# Minibinder design review: a Rieske 2Fe-2S domain-containing protein

The target was a Rieske 2Fe-2S domain-containing protein from Actinomycetota.

Target sequence: MEAAGTFTAVVATAELRPGFLTTHWVEDRELIVATTTDGFHVYDATCPHSDFQLVSGRLPRGCLVECPMHGARFDAATGEVVKGPAKDPLDPIESRVIDGTLEVLVDWI

Starting minibinder sequence: GVSEKEALNILDKLLDIVVKEYPEVSKEEFKNFILKERYKQIIKWIIMNYEDAVKYIEGEKISEEARERIELFLRWLEQRLKLFIRKQQ

Structure prediction before any mutation:
């Protein structure tokens, strides 16, 4: 299918700081951007275990994402579980940087 | 065990903490907003953390782990509150 999705602007990368998680709404879907020293990592904001949204703020150790419900931890760069009780990784969203703007592929509408 | 009514009472008190800095917000309208899709999860969280949440609200001692967990939940509530405010215009 030709028009499976469209890249949509989210935020200027100048506003993103390594070691922090920010939240964004894109086409009625809440996403997070976890910013590390090696780049920008975009996921669905929903914790796969608790169904609670992940919260903006400091990444533990600059590299982990923590769920507010049970303290599950995920690798910020890969989305993989580091500490349970979660069993499934974060849900990644395809992204790119164009002219200093972080864009995400919107393929869910 | 802790009843749903007791959990809702604690939620109401946690919301007092969160809305304190937002005097233009109707606490009841915001409560309805967050419960619309997350009722069971919020009640479950409060039941799981009931004794520590009561102590937190009353300023009693709790472990650092419990404090961090409760404060993370309060930040989640505040993040929802900011969304609610934006939708009201």

All structures and binding effects described here were computed rather than measured.

## Helices 2 and 3 along the target's loops

Trial 1 applied R38E+W76H to the starting design. Binder Arg38 had hydrogen-bonded to the backbone of target Asp51, while binder Trp76 lay against target Phe52, Gln53 and Val55 and hydrogen-bonded to Gln53. The result was a predicted loss, with no reliable placement of the binder. Glutamate may have been repelled by Asp51, and histidine offers less surface than tryptophan.

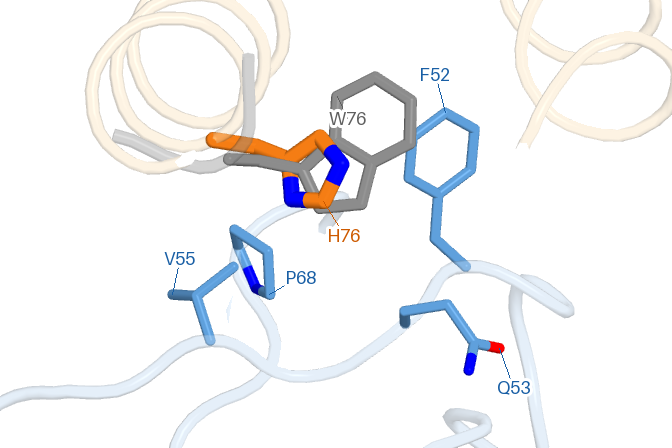
W76H near target Phe52, Gln53, Val55 and Pro68, with the old side chain gray, the new one orange and target residues blue. These views use one predicted model apiece and draw its polar contacts as dashes; the discussion ignores those that don't recur across predictions.

Trial 2 tested W45Y+Q79F. Binder Trp45 had rested on target Met69, and binder Gln79 had touched target Val55 and hydrogen-bonded to the backbone of Leu54 and Ser56. A predicted loss followed, and the binding arrangement was uncertain. A phenylalanine side chain cannot make those hydrogen bonds, which may have contributed.

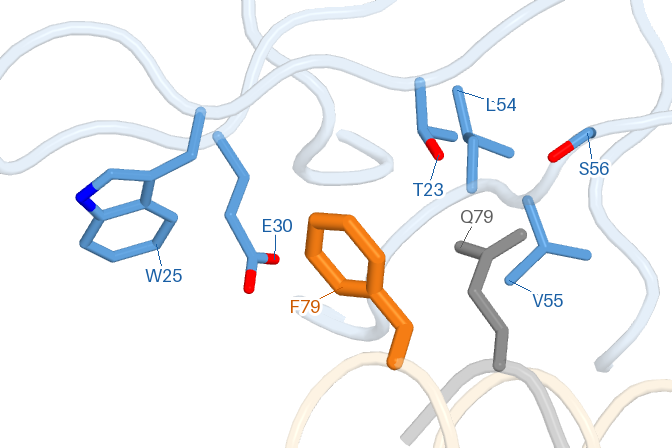
Q79F with target Thr23, Trp25, Glu30 and Leu54 to Ser56.

In trial 3, Q41R+R69H replaced binder Gln41, which leaned on target Phe52, and binder Arg69, which had no consistent target contact. This pair gave a predicted loss. The complex was too uncertain to show why.

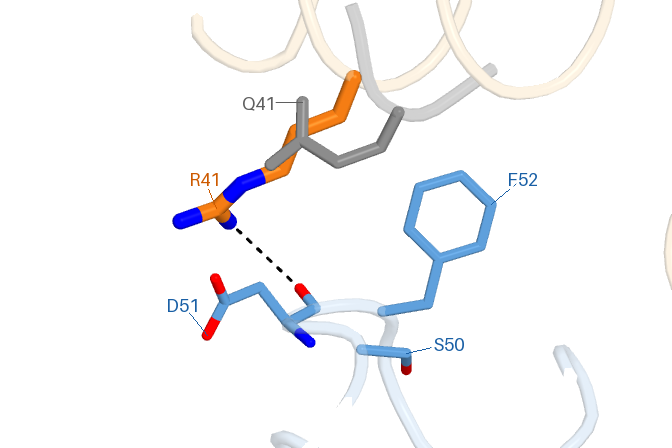
Q41R beside target Ser50, Asp51 and Phe52.

Trial 4, Q41Y+L83M, changed the same neighbor of target Phe52 along with binder Leu83, which sat against target Trp25. It was a predicted loss, without a dependable docking position. Tyrosine and methionine can both pair well with aromatic rings, but that general affinity was not enough in this model.

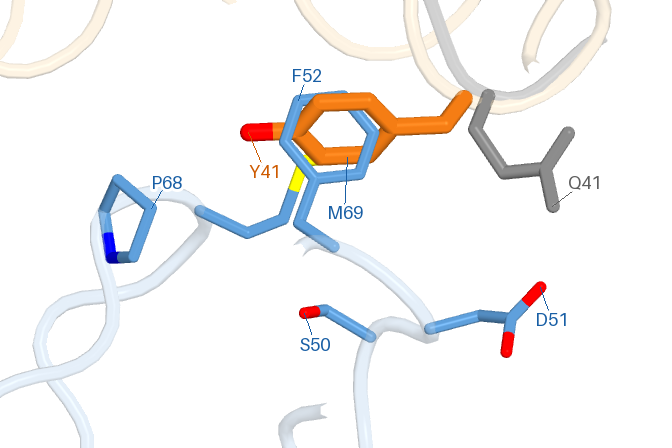
Q41Y, laid onto the earlier design's pose, near target Asp51, Phe52, Pro68 and Met69.

R38Y+Q79K, in trial 5, replaced the binder side chains that hydrogen-bonded to the target backbone at Asp51 and at Leu54 and Ser56. The outcome was a predicted loss, and the binder's position was unresolved. Lysine can donate hydrogen bonds but cannot accept them, so it may have been a poor substitute for glutamine's amide.

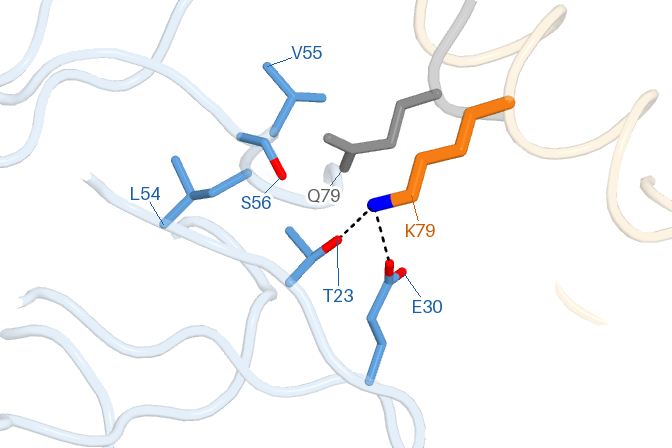
Q79K with target Thr23, Glu30 and Leu54 to Ser56.

Trial 6 combined R38H+R69E+L72N. Binder Arg38 had bonded to target Asp51, binder Arg69 had no regular partner, and binder Leu72 had touched target Pro68. Together they produced a predicted loss and no trustworthy complex. A polar asparagine may have suited the proline ring poorly, and losing positive charge could also have mattered against this acidic target.

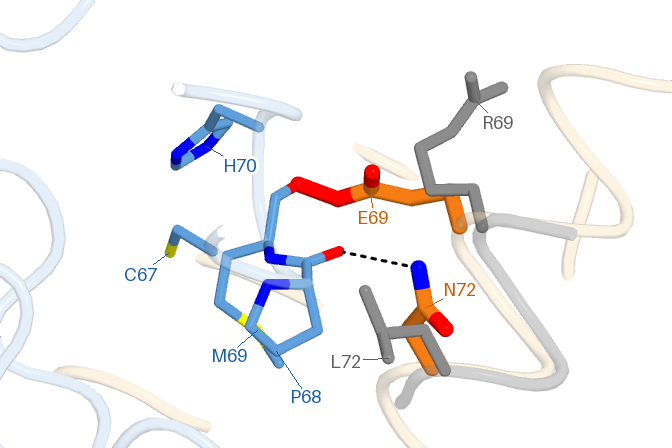
L72N and R69E near target Cys67, Pro68, Met69 and His70.

## The Phe52 and Met69 patch and the Trp25 edge

Trial 7 made I42V+W45F, shrinking binder Ile42, which met target Phe52, and binder Trp45, which met target Met69. A loss was predicted, with the pose left in doubt. Trimming both side chains may have left this hydrophobic patch underfilled.

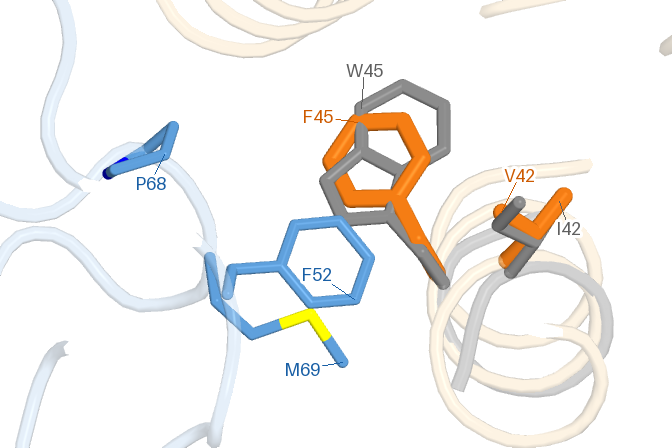
W45F and I42V, laid onto the earlier design's pose, with target Phe52, Pro68 and Met69.

Trial 8 paired F73L+Q79F. Binder Phe73 had contacted target Phe52, and binder Gln79 had bonded to the backbone on either side of target Val55. This was another predicted loss with no settled binding mode. Both designs containing Q79F had now fallen short, consistent with a need for the amide, although removing an aromatic partner of Phe52 could also explain it.

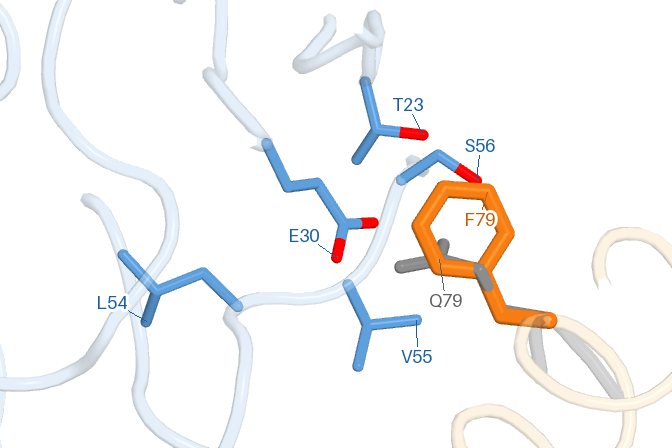
Q79F, laid onto the earlier design's pose, near target Thr23, Glu30 and Leu54 to Ser56.

Trial 9 introduced E68T+L83D. Binder Glu68 had made no lasting target contact, and binder Leu83 had lain against target Trp25. The pair brought a predicted gain and became the current lead. Asp83 still touched Trp25, and Thr68 stayed clear of the target. Binder Phe73 shifted from target Phe52 to Met69, while binder Met48 lost target His70. These contacts did not explain the gain or show which replacement was responsible.

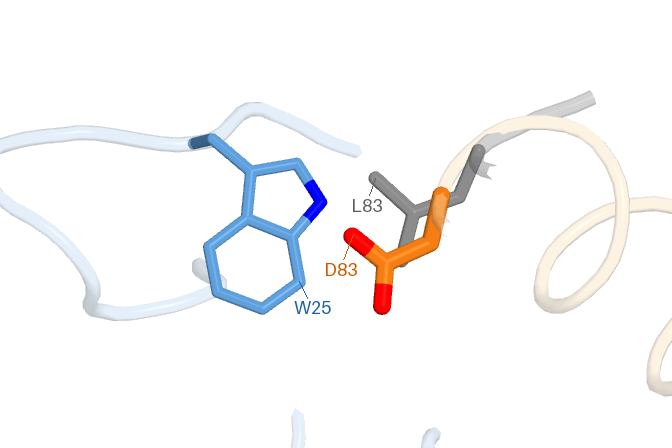
L83D beside target Trp25.

Trial 10 added Q41K+Q79T to that lead, replacing the binder glutamines that faced target Phe52 and the Leu54 to Ser56 backbone. The predicted loss was large, and no convincing complex emerged. Threonine may have been too short to reach glutamine's partners, but its effect could not be separated from that of the lysine.

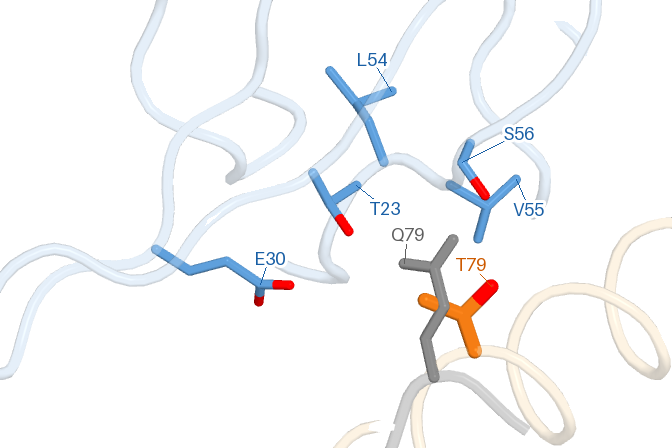
Q79T with target Thr23, Glu30 and Leu54 to Ser56.

Trial 11 tried Q41K+W45F, at the binder's helix 2 contacts with target Phe52 and Met69. It gave a large predicted loss, and the binder could not be placed reliably. As in trial 7, the ring at position 45 had shrunk with no added hydrophobic bulk nearby, possibly leaving Met69 poorly covered.

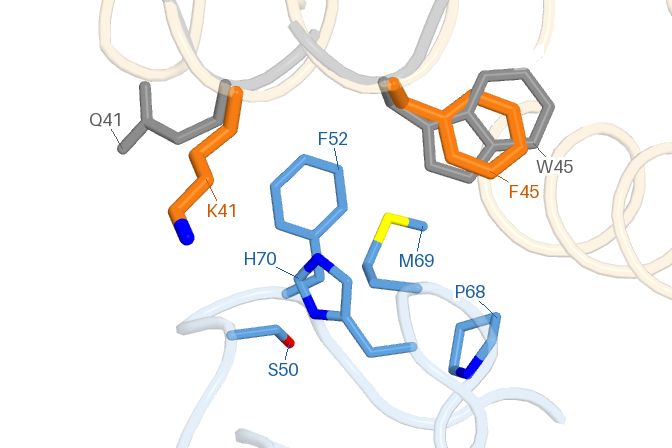
Q41K and W45F, laid onto the earlier design's pose, near target Ser50, Phe52, Pro68, Met69 and His70.

Trial 12 brought together V18I+W45F+L72F. Binder Val18, in helix 1, had no persistent target contact, while binder Trp45 touched target Met69 and binder Leu72 touched target Pro68. A large predicted gain made this the current lead.

Binder Phe72 now spanned target Phe52, Val55, Pro68 and Met69, binder Phe45 met Phe52 and Met69, and Ile18 remained off the interface. Binder Gln41 took over from Arg38 in bonding to the target Asp51 backbone. Binder Arg69 reached target Met69, binder Phe73 returned from Met69 to Phe52, and binder Trp76 left target Val55. Since W45F had twice appeared in predicted losses, the smaller ring may have worked here because the larger one at 72 filled the patch beside it. No replacement was tested alone, however.

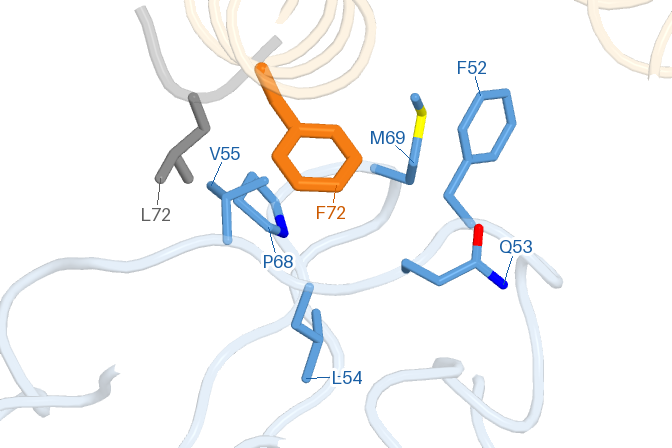
L72F with target Phe52 to Val55, Pro68 and Met69.

## Helix 3 from Met69 to Glu30

Trial 13 applied R38Q+W76Y+D83L. In the current lead, binder Arg38 and Trp76 both hydrogen-bonded to target Gln53, Trp76 also lay against Phe52 and Gln53, and binder Asp83 touched target Trp25. The variant showed a large predicted loss and an uncertain pose. Tyrosine, like histidine earlier, may not have reproduced the indole's combination of broad surface and well-placed donor. The design also undid L83D, so the cause was ambiguous.

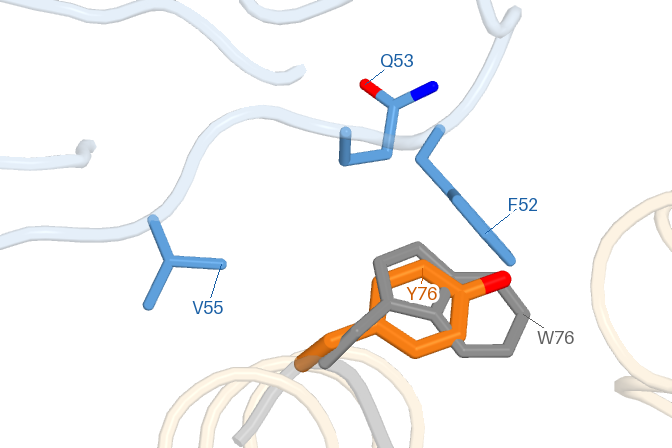
W76Y beside target Phe52, Gln53 and Val55.

In trial 14, R69V+F72N replaced binder Arg69, which lay along target Met69, and binder Phe72, which bridged target Phe52, Val55, Pro68 and Met69. A large loss was predicted, with no clear docking arrangement. Small, polar asparagine probably could not fill that nonpolar site, and valine lacked arginine's reach.

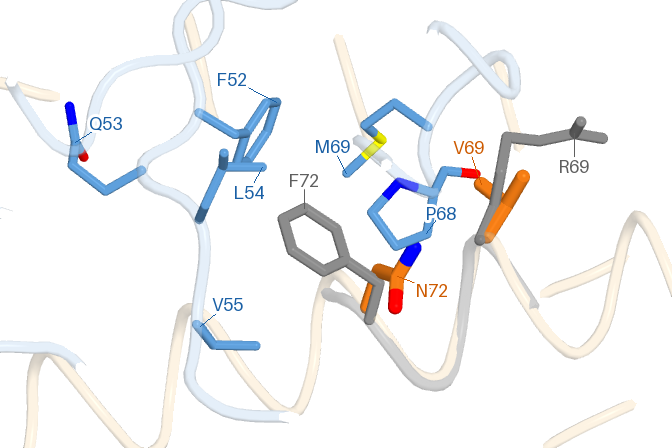
F72N and R69V, laid onto the earlier design's pose, with target Phe52 to Val55, Pro68 and Met69.

Trial 15 was R69N+R80I. Binder Arg69 had touched target Met69, and binder Arg80 had formed a salt bridge with target Glu30. Here the predicted loss was large and the complex poorly defined. Isoleucine cannot pair with a carboxylate, so Glu30 may have been left without a compensating charge, though shortening position 69 could have added to the cost.

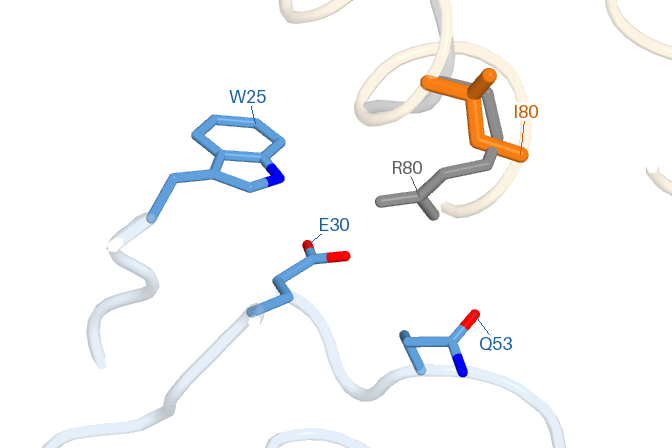
R80I, laid onto the earlier design's pose, near target Trp25, Glu30 and Gln53.

## Asp51 and the neighboring aromatic contacts

Trial 16 combined R38Q+Q41K. Binder Arg38 had hydrogen-bonded to target Gln53, while binder Gln41 had bonded to the target Asp51 backbone and leaned on Phe52. With a predicted gain, this design became the current lead.

Lys41 kept the glutamine's contacts and added a salt bridge to Asp51, whereas Gln38 only grazed Gln53. Binder Phe73 regained target Met69, and binder Phe45 lost target Phe52. The new charge pair was a plausible source of the gain. Q41K had accompanied large predicted losses in trials 10 and 11, so any benefit apparently depended on its surroundings, perhaps on position 41 already being within bonding reach of Asp51.

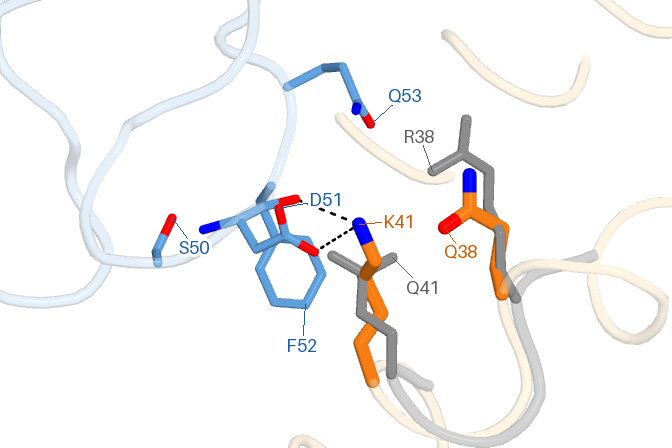
Q41K and R38Q with target Ser50 to Gln53.

Trial 17 tested F45Y+D83Q, where binder Phe45 had rested on target Met69 and binder Asp83 on target Trp25. The outcome was a large predicted loss. Tyr45 touched both Phe52 and Met69, Gln83 stayed on Trp25, and binder Gln79 picked up target Val55 and a hydrogen bond to Glu30. However, binder Arg69 and Phe73 lost Met69, and binder Phe72 lost target Leu54. The added hydroxyl may have disturbed the hydrophobic cluster, or the aspartate may have mattered in a way the contacts did not show.

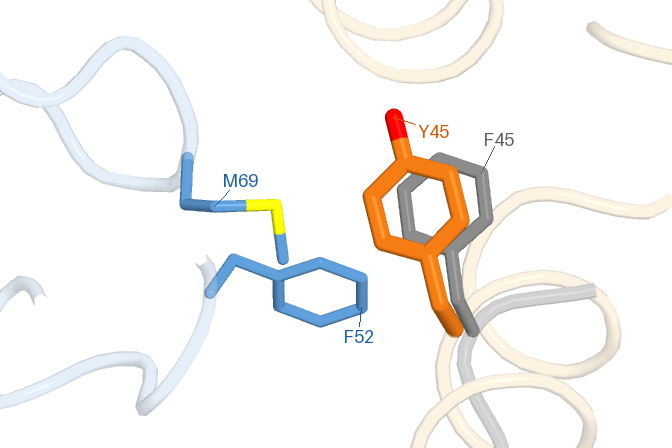
F45Y beside target Phe52 and Met69.

Trial 18 made F72L+D83N. Binder Phe72 had contacted target Phe52, Leu54, Val55, Pro68 and Met69, and binder Asp83 had touched target Trp25. This pair led to a large predicted loss. Leu72 retained only Pro68, while Asn83 kept Trp25. Binder Arg69 and Phe73 again lost Met69. Binder Trp76 and Gln79 moved onto target Val55, and Gln79 traded its hydrogen bond with target Thr23 for one with the Leu54 backbone. Leucine's narrower coverage was the likeliest explanation, although the lost charge at 83 could not be ruled out.

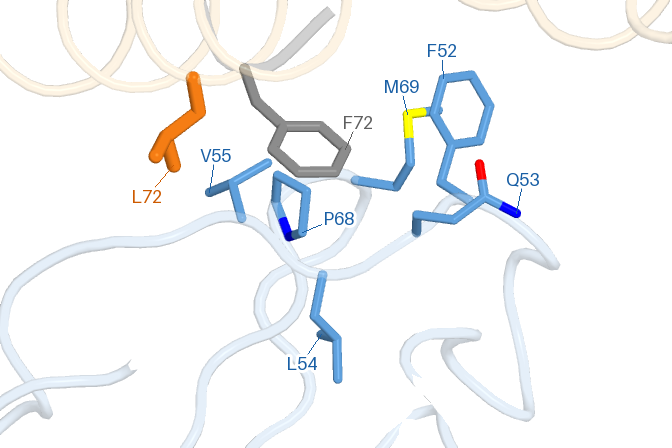
F72L with target Phe52 to Val55, Pro68 and Met69.

## The complete interface

The best design came from trial 16 and carried V18I+R38Q+Q41K+W45F+E68T+L72F+L83D. It showed a large predicted gain over the start, and its interface was modelled with confidence.

Final minibinder sequence: GVSEKEALNILDKLLDIIVKEYPEVSKEEFKNFILKEQYKKIIKFIIMNYEDAVKYIEGEKISEEARTRIEFFLRWLEQRLKDFIRKQQ

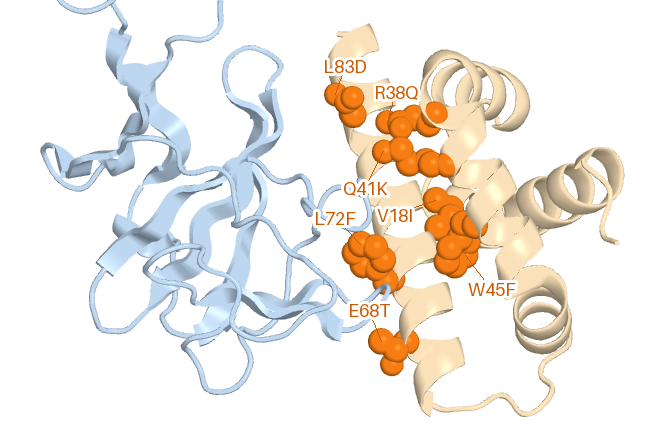
The whole final complex, with the target pale blue, the binder pale orange and the side chains that differ from the start as orange spheres.

The predictions favored an aromatic cluster over the target's nonpolar loop surface. Binder Phe72 covered target Phe52, Leu54, Val55, Pro68 and Met69, supported by binder Phe73 on Phe52 and Met69 and by binder Phe45 and Arg69 on Met69. Phenylalanine at 45 was favored only in designs that also had it at 72. Binder Trp76 lay against target Phe52 and hydrogen-bonded to Gln53.

Around that cluster, the predictions favored long, positive side chains facing the target's acids: binder Lys41 with Asp51, Arg80 with Glu30 and Arg86 with Asp28. Binder Gln79 supplied an amide for target Thr23 and joined Asp83 and Arg86 against target Trp25. Binder Arg75 touched target Val55 and bonded to the Ser56 backbone, though neither it nor Arg86 was varied.

The predictions argued against smaller or polar residues at binder position 72, tyrosine at 45, and giving up Trp76, Gln79 or Arg80. Every design that replaced Asp83 was also a predicted loss, for reasons the contacts left unclear. Because all trials combined replacements, these preferences were inferences about combinations, and lysine at 41 and phenylalanine at 45 showed how much the predicted outcome could depend on the rest of the design.